Mutating a nanobody against indole-3-glycerol-phosphate synthase

The target is indole-3-glycerol-phosphate synthase, an enzyme of tryptophan biosynthesis, from Terriglobia. The sequence used here may cover just one domain.

Target sequence: MAALVEVHDGEELARAVDSGAEILGVNNRDLHTFRVSLDTSLRLAEAIPAGALRVSESGIHSADDIRLLRGAGYQAFLVGEHLMLAPDPAAALRELRT

The binder is a 120-residue nanobody, numbered sequentially along its chain rather than by an antibody scheme.

Starting design: DVQLVESGGGLVQAGGSLGLSCAASGTISSYNYMGWYRQAPGKQREMVATSNSGGRTYYADSAKGRFTISRDNAKNTVYLQMNSLKPEDTAVYYCNYYPEGYYGRGRHYWGQGTQVTVSS

A model of the two together, with the target as the first chain:
Amino acid sequence: MAALVEVHDGEELARAVDSGAEILGVNNRDLHTFRVSLDTSLRLAEAIPAGALRVSESGIHSADDIRLLRGAGYQAFLVGEHLMLAPDPAAALRELRT
Amino acid sequence: DVQLVESGGGLVQAGGSLGLSCAASGTISSYNYMGWYRQAPGKQREMVATSNSGGRTYYADSAKGRFTISRDNAKNTVYLQMNSLKPEDTAVYYCNYYPEGYYGRGRHYWGQGTQVTVSS
């Protein structure tokens, strides 16, 4: 099983890509300011190779958040320790919040 | 609270163009996304394009090269120029406003939708 490699910015992403990471987790939480923004996933998406699985982590609270992130090419979502890979992660999220 | 008013939808021939507009009113945050999503019959709503208040734009693969999002922050208005339209672009297009809340907890707001129909 390929390991999830977590990155927080463009420098970490570049190193993970250079090391051949196959599963990339973009963490939306800034480690220094503690600000959480989905913008991190949006900004970094274009630098992720087409063959890598794009995972978005932190700050995902609704089906609408998932729709935004899927629009940027994210395929899986870490929500409350649950990794959502299903064909319809937005539906899975709605299930968890009920 | 925020209200969104879309305009510009309609019927167009394949290969044609349409421009959509959406004005936001109410309490508008300094940091936000305004964008366009669409929902075809029997399909899930999907993001088409979004733009943050700083001017960065993001496009779904289906929109790249054909659609252009722009915004006028002074008017809290977002625009979507759609060129080279195809029948598969037929959908209800929804304006979305997303203020970034503390810890990413901002709520998504939606317009009522405007129908775009592309005839073959």

The site spans two neighboring stretches of the target, each a loop leading into a helix. One runs from Phe34 to Glu46 and the other from Gly59 to Ala72, and both mix leucines with charged residues. Nothing here was tested at the bench: all structures and effects on binding are computed.

Each variant is made from the best design so far and compared with it. Mutations are always in the binder.

1. The first variant combines R56G and Y98F. Arg56, in CDR2, rests against the target's Arg43, while Tyr98, in CDR3, lies on the target's Leu38 and Leu68. Compared with the starting design, the pair is predicted to reduce affinity sharply. No reliable binding pose emerges, so there are no new contacts to inspect. Losing either the long arginine side chain or the tyrosine hydroxyl could be responsible, and the starting design stays.

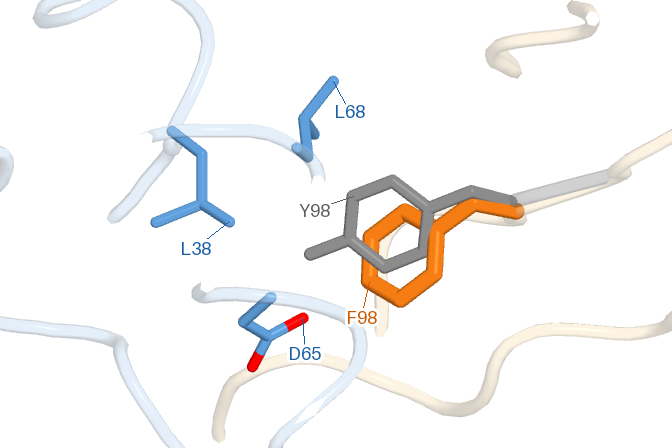
Y98F laid onto the earlier pose near target Leu38, Asp65 and Leu68, with the old side chain gray, the new one orange and target residues blue. Dashes in these pictures mark polar contacts in a single prediction; the text follows the consensus of the predictions, so the two can differ.

2. Next come Y33F and Y102P. Tyr33, in CDR1, touches the target's Asp39 and Leu42 and hydrogen bonds to the aspartate, while Tyr102, in CDR3, has no lasting contact. According to the structural model, the mutations increase binding. Phe33 keeps the packing, and the binder's Asn52 takes up a hydrogen bond to Asp39. Pro102 forms a backbone-to-backbone hydrogen bond with target Val36, and the binder's Tyr58 gains contact with target Arg43. Proline may steady the loop, though the credit cannot be divided. Both mutations are carried forward.

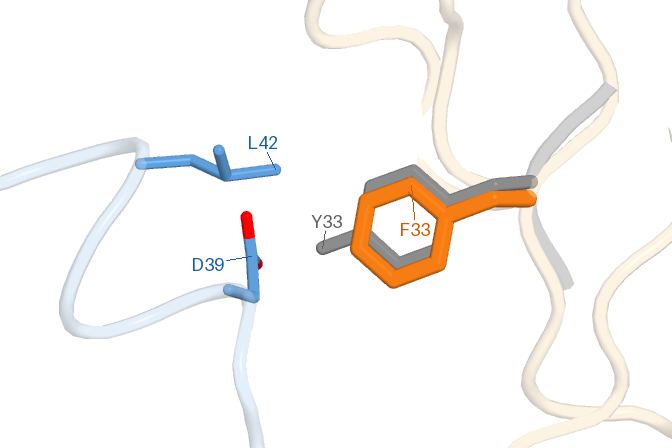
Y33F beside target Asp39 and Leu42.

3. This variant carries T57A in CDR2, with G101D and R105N in CDR3. Thr57 makes no steady contact, Gly101 grazes the target's Val36, and Arg105 by now only brushes the target's His61. In the prediction, the trio renders the binder more potent. Asn105 hydrogen bonds to His61, and the binder's Pro102 now leans on target Arg35, while positions 57 and 101 engage no more than before. A short amide may suit the histidine better than a long, flexible arginine, but all three mutations arrive together. This becomes the best design so far.

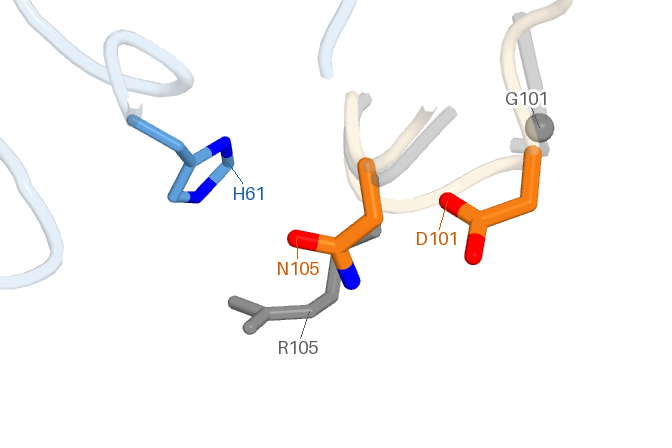
R105N and G101D, shown with target His61.

4. F33S and Y58L replace two aromatic residues. Phe33 covers the target's Asp39 and Leu42, and Tyr58, in CDR2, hydrogen bonds to Asp39 while lying against target Leu42 and Arg43. The pair is expected to strongly disfavor complex formation. The model cannot place the binder with confidence. Both rings sit over the same leucine, so removing them together plausibly leaves this patch poorly covered. Neither mutation is kept.

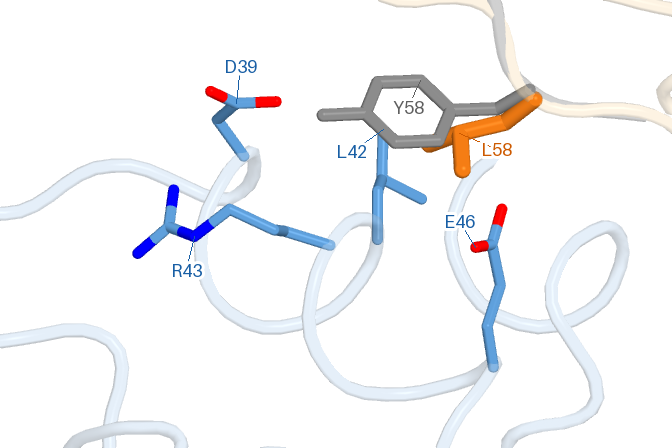
Y58L laid onto the earlier pose, with target Asp39, Leu42, Arg43 and Glu46.

5. Y58G and Y59F alter neighbors in CDR2. Tyr58 spans the target's Asp39, Leu42 and Arg43, whereas Tyr59 only skims target Gly71. In the model, the change seems to hurt badly. Gly58 holds no steady contact, and Phe59 remains peripheral. The binder's Arg56 trades a salt bridge with target Glu46 for one with Asp39, and its Tyr98 leaves target Leu68. The missing side chain at 58 is the likelier cause, and the variant is dropped.

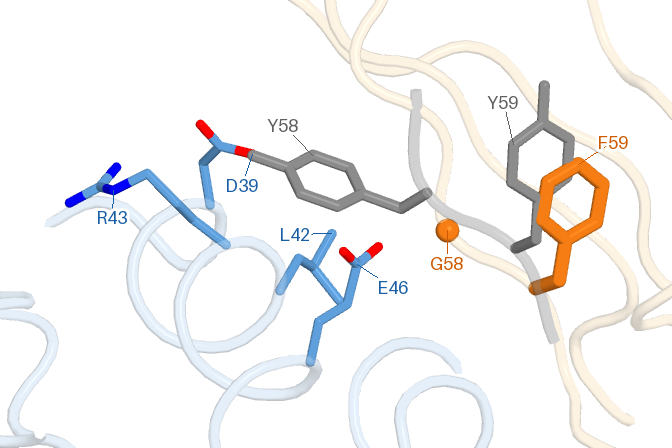
Y58G and Y59F, with target Asp39, Leu42, Arg43 and Glu46.

6. Y58N is paired with P99S. Tyr58 again gives up its place on the target's Asp39, Leu42 and Arg43, and Pro99, in CDR3, has no stable contact. Compared with the best design so far, the pair is predicted to roughly preserve affinity. Asn58 touches Leu42 and hydrogen bonds to its backbone, while Ser99 stays uninvolved. The binder's Tyr31 now hydrogen bonds to Asp39, and its Arg56 swings there from target Glu46, away from the like charge of Arg43. These gains may offset the lost ring and the binder's Tyr98 slipping off target Leu68. The best design so far stands.

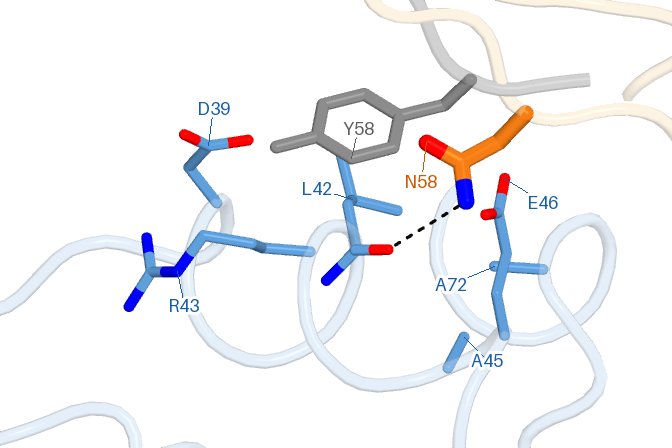
Y58N among target Asp39, Leu42, Arg43, Ala45, Glu46 and Ala72.

7. Here S29R, in CDR1, joins Y58N and P99S. Of the three old residues, only Tyr58 holds the target, at Asp39, Leu42 and Arg43. According to the structural model, binding is essentially unaffected. Asn58 again finds the Leu42 backbone, with much the same rearrangement around it, although the binder's Asn52 loses its bond to Asp39. Arg29 makes no lasting contact, which probably explains why it adds nothing. None of the three is adopted.

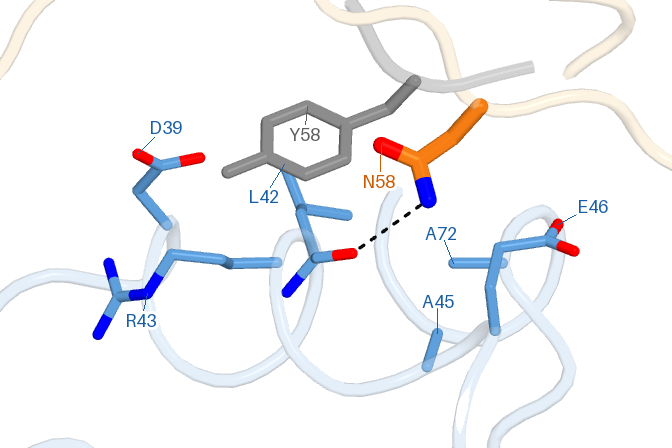
Y58N in this variant, with target Asp39, Leu42, Arg43, Ala45, Glu46 and Ala72.

8. Y31W and E100W introduce two tryptophans. Tyr31, in CDR1, lightly touches the target's Arg35. Glu100, in CDR3, sits against target Ser37 and hydrogen bonds to it and to the backbone of target Leu38. The pair is predicted to render the binder far less potent. Trp31 finds no steady partner, while Trp100 lies on Arg35 and Ser37 and bonds to the backbone of target Val36. A carboxylate is well suited to accepting hydrogen bonds at the start of a helix, a job an indole cannot do, so that may be the loss. Both are discarded.

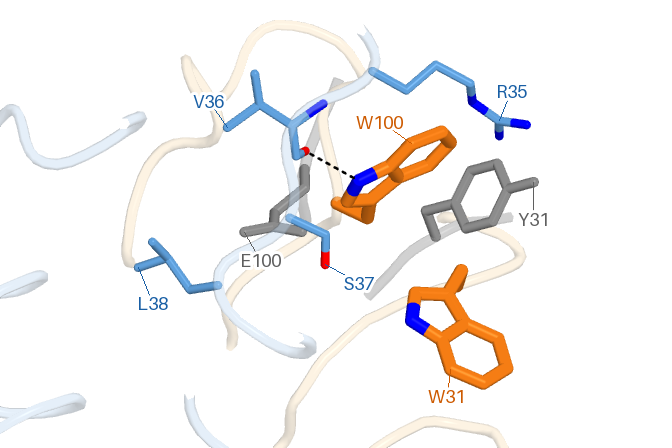
E100W and Y31W, with target Arg35, Val36, Ser37 and Leu38.

9. P102K and N105D add opposite charges to CDR3. Pro102 touches the target's Arg35 and pairs backbones with target Val36, and Asn105 hydrogen bonds to target His61. The mutations likely leave complex formation about unchanged in the model. Lys102 loses the Arg35 contact but keeps the backbone bond, which needs no particular side chain. Asp105 still touches His61 without a hydrogen bond, suggesting that this bond is dispensable. The best design so far is retained.

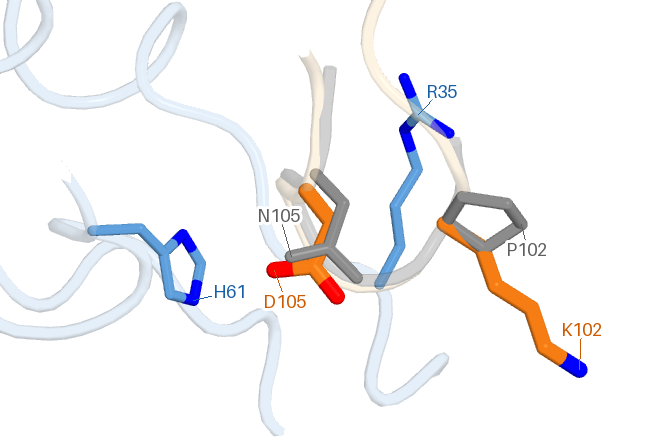
P102K and N105D, with target Arg35 and His61.

10. P102Q comes with Y103I. Pro102 meets the target's Arg35 and Val36, while Tyr103 only grazes Val36 and target His61. The change seems to do little to predicted binding. Gln102 preserves the backbone bond to Val36, and Ile103 is as marginal as the tyrosine was. These two side chains appear to bear little of the load, and neither mutation is taken up.

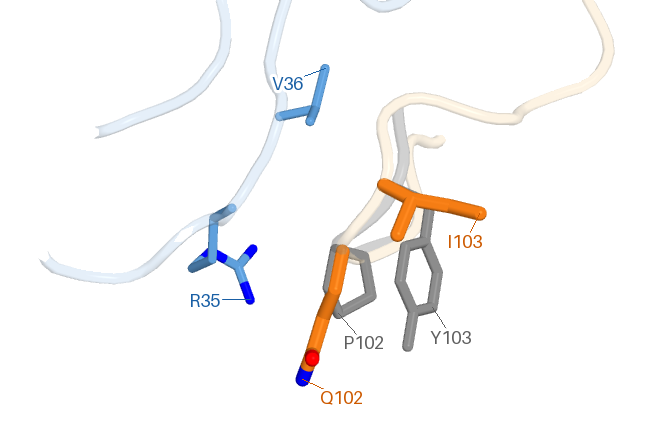
P102Q and Y103I near target Arg35 and Val36.

11. T50W and Y58T move bulk within CDR2. Thr50 rests on the target's Leu68, and Tyr58 on target Asp39, Leu42 and Arg43. The pair is predicted to reduce affinity greatly. Trp50 reaches both leucines, but Thr58 touches only target Ala72. The binder's Phe33 loses Leu42, its Asn52 loses Asp39, and its framework Tyr37 loses target Arg67. New salt bridges, from binder Arg45 to target Asp64 and binder Arg56 to Asp39, do not compensate, and Arg45 also comes close to the like charge of Arg67. The tryptophan may crowd out its neighbors. The variant is set aside.

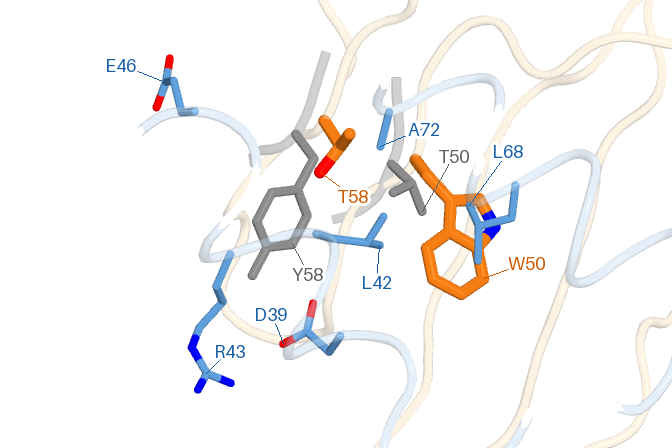
Y58T and T50W, with target Asp39, Leu42, Arg43, Glu46, Leu68 and Ala72.

12. This variant has F33Y, G104S and N105P. Phe33 lies on the target's Asp39 and Leu42, Gly104 shares a backbone hydrogen bond with target Val36, and Asn105 bonds to target His61. According to the structural model, the trio decreases binding. Tyr33 regains its bond to Asp39, but the binder's Asn52 loses its own, hinting that the two compete. The binder's Arg56 also stops packing on target Arg43. Ser104 lets go of Val36, and Pro105 merely touches His61. The loop may need glycine's flexibility to make its backbone bond. Nothing is carried forward.

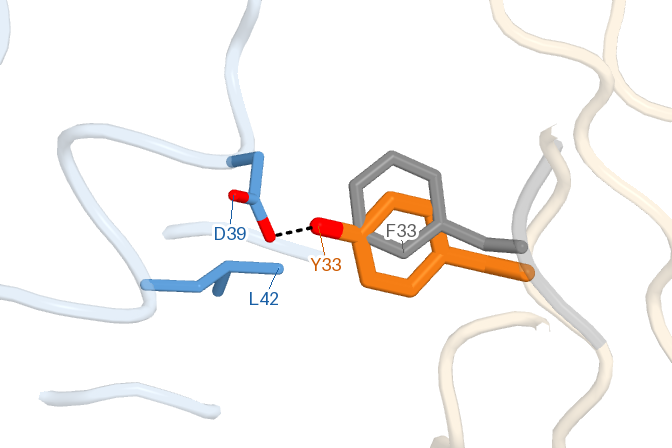
F33Y beside target Asp39 and Leu42.

13. Y31S, Y59F and Y98F replace three tyrosines. Tyr31 and Tyr59 just reach the target's Arg35 and Gly71, respectively, while Tyr98 sits on target Leu38 and Leu68. Together they render the binder far less potent in the prediction. It docks differently, with Phe98 on Gly71, Phe59 skimming target Asp39 and Ser31 out of steady contact. Both variants containing Y98F fare poorly, which suggests that the hydroxyl matters, although neither isolates it and the contacts show no role for it. All three tyrosines stay.

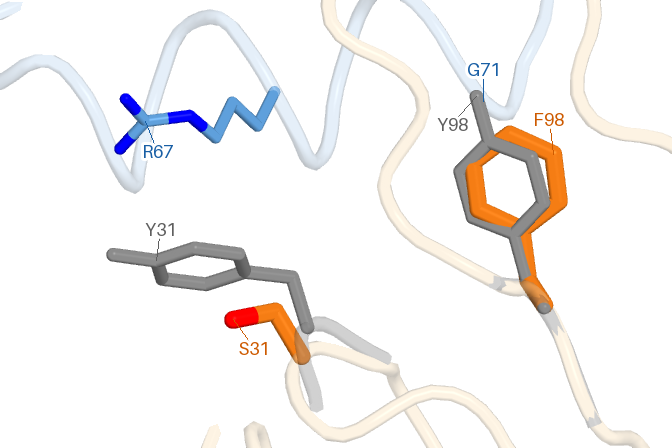
Y98F and Y31S, with the old binder laid onto the new pose near target Arg67 and Gly71.

14. Next are N52D and Y59D in CDR2, with H108L in CDR3. Asn52 hydrogen bonds to the target's Asp39, Tyr59 brushes target Gly71, and His108 touches target Asp64 and bonds to target Asp65. The set is expected to disfavor complex formation heavily. No trustworthy pose is found. Asp52 would face a like charge, and leucine cannot hydrogen bond to Asp65, so either could be to blame. The mutations are not kept.

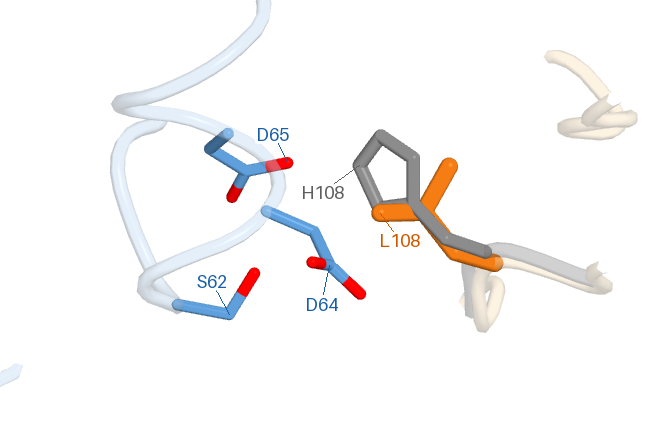
H108L laid onto the earlier pose, with target Ser62, Asp64 and Asp65.

15. Y59N is combined with P102D. Tyr59 is at the fringe by the target's Gly71, and Pro102 contacts target Arg35 and the backbone of Val36. The change seems to make no real difference to modelled binding. Asn59 remains at the fringe, while Asp102 keeps the backbone bond and forms a salt bridge with Arg35. Exposed salt bridges often gain little over contact with water, which may apply here. The best design so far is unchanged.

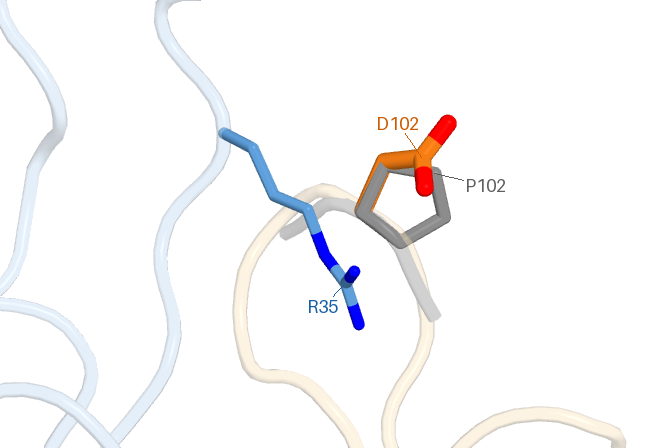
P102D beside target Arg35.

16. R56G and Y58K both fall in CDR2. Arg56 lies against the target's Arg43, despite their like charges, and forms a salt bridge with target Glu46. Tyr58 holds target Asp39, Leu42 and Arg43. The pair is predicted to reduce affinity severely. The binder finds no convincing pose, as in the earlier variant with R56G. Replacing both residues probably strips away much of CDR2's grip on this helix, and the variant goes no further.

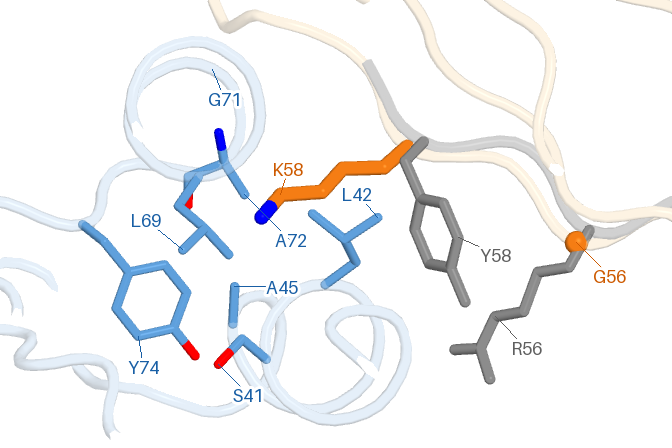
Y58K and R56G laid onto the earlier pose, with target residues including Leu42, Ala45, Gly71 and Ala72.

17. P102K returns, now with N105R. Pro102 engages the target's Arg35 and Val36, and Asn105 bonds to target His61. According to the structural model, the pair decreases binding drastically. The binder shifts to another pose, in which neither new residue has a steady contact. Lys102 was tolerated alongside Asp105, and Arg105 was present in the starting design, so the combination looks like the problem. Two added positive charges may sit badly near Arg35. Neither is retained.

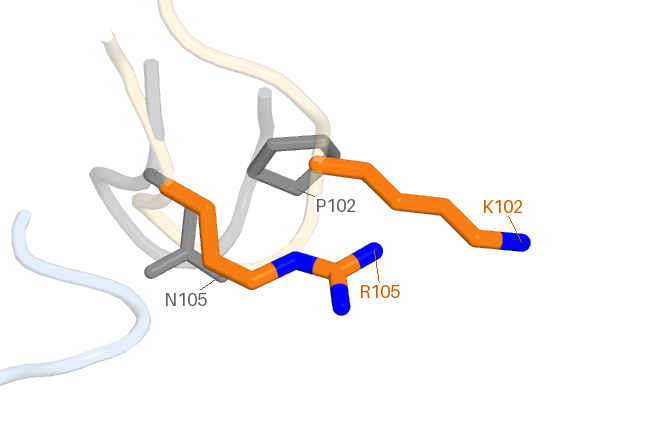
P102K and N105R, with the old binder laid onto the new pose.

18. This variant brings together Y58Q, Y103N and H108M. Tyr58 contacts the target's Asp39, Leu42 and Arg43, Tyr103 skims target Val36 and His61, and His108 engages target Asp64 and Asp65. The trio is predicted to render the binder much less potent. The model settles on no dependable pose. Methionine is a poor partner for aspartates, and glutamine may not reproduce the fit of either tyrosine or asparagine at 58, but the effects cannot be separated. The variant is dropped.

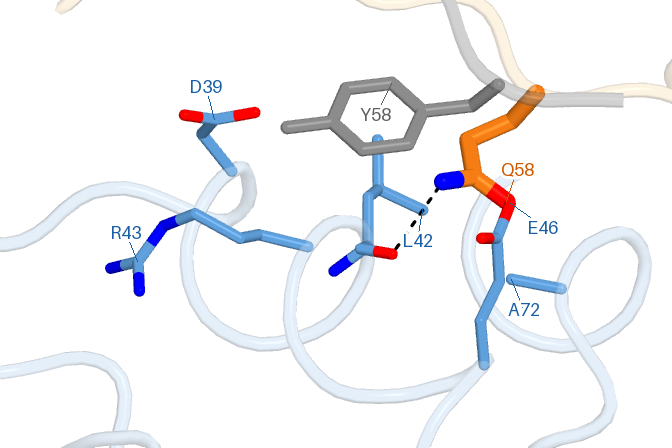
Y58Q among target Asp39, Leu42, Arg43, Glu46 and Ala72.

19. R56K and Y58F come with N105D. Arg56 meets the target's Arg43 and Glu46, Tyr58 bonds to target Asp39 while covering Leu42 and Arg43, and Asn105 bonds to target His61. The set likely disfavors complex formation, by the model's estimate. Lys56 keeps the Glu46 salt bridge but leaves Arg43, Phe58 keeps the packing but cannot bond to Asp39, and Asp105 hardly reaches His61. Since N105D was tolerated earlier, the lost CDR2 contacts are the likelier cause. These mutations are also left behind.

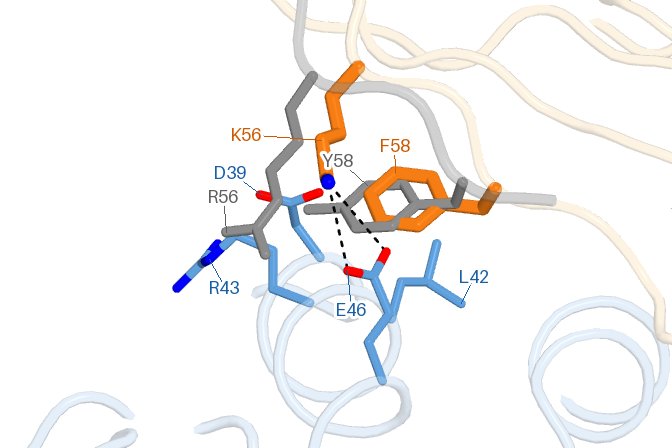
Y58F and R56K, with target Asp39, Leu42, Arg43 and Glu46.

The best design overall is variant 3, which carries Y33F, T57A, G101D, Y102P and R105N. It is predicted to bind far better than the starting design, though the modelled interface is only moderately certain.

Final design: DVQLVESGGGLVQAGGSLGLSCAASGTISSYNFMGWYRQAPGKQREMVATSNSGGRAYYADSAKGRFTISRDNAKNTVYLQMNSLKPEDTAVYYCNYYPEDPYGNGRHYWGQGTQVTVSS

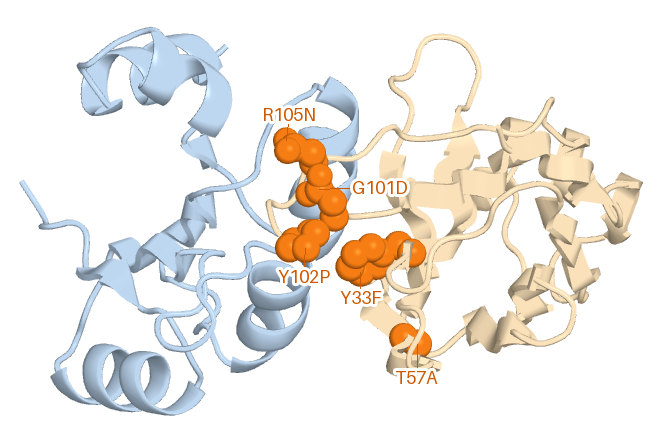
The final complex, with the target pale blue, the binder pale orange and side chains that differ from the start as orange spheres.

So what does this target want? Because mutations came in groups, the lessons for single positions are inferences. Around the target's Asp39 and Leu42, the predictions favor a phenylalanine at binder position 33, a neutral hydrogen bond donor at 52, and a side chain at 58 that both touches the leucine and makes a hydrogen bond. Tyrosine does this, and asparagine, tried alongside P99S, does about as well. The binder's Arg56 completes the patch by reaching target Arg43 and Glu46.

For the target's Leu38 and Leu68, the predictions favor keeping the binder's Tyr98, with a small residue such as Thr50 nearby. They also favor a hydrogen bond acceptor like Glu100 facing target Ser37, and the binder's His108 and Trp110 as polar aromatic partners for the target's Asp64 and Asp65 patch. Framework Tyr37 and Met47 add packing along that helix.

The target's Val36 is held through backbone bonds from binder positions 102 and 104. Position 102 accepts several side chains, while 104 seems best left as glycine, and a short polar residue at 105 suits target His61. The predictions argue against stripping the rings from 33 and 58, glycine at 56, tryptophan at 50 or 100, an acid facing target Asp39, an aliphatic residue at 108, and positive charges at both 102 and 105.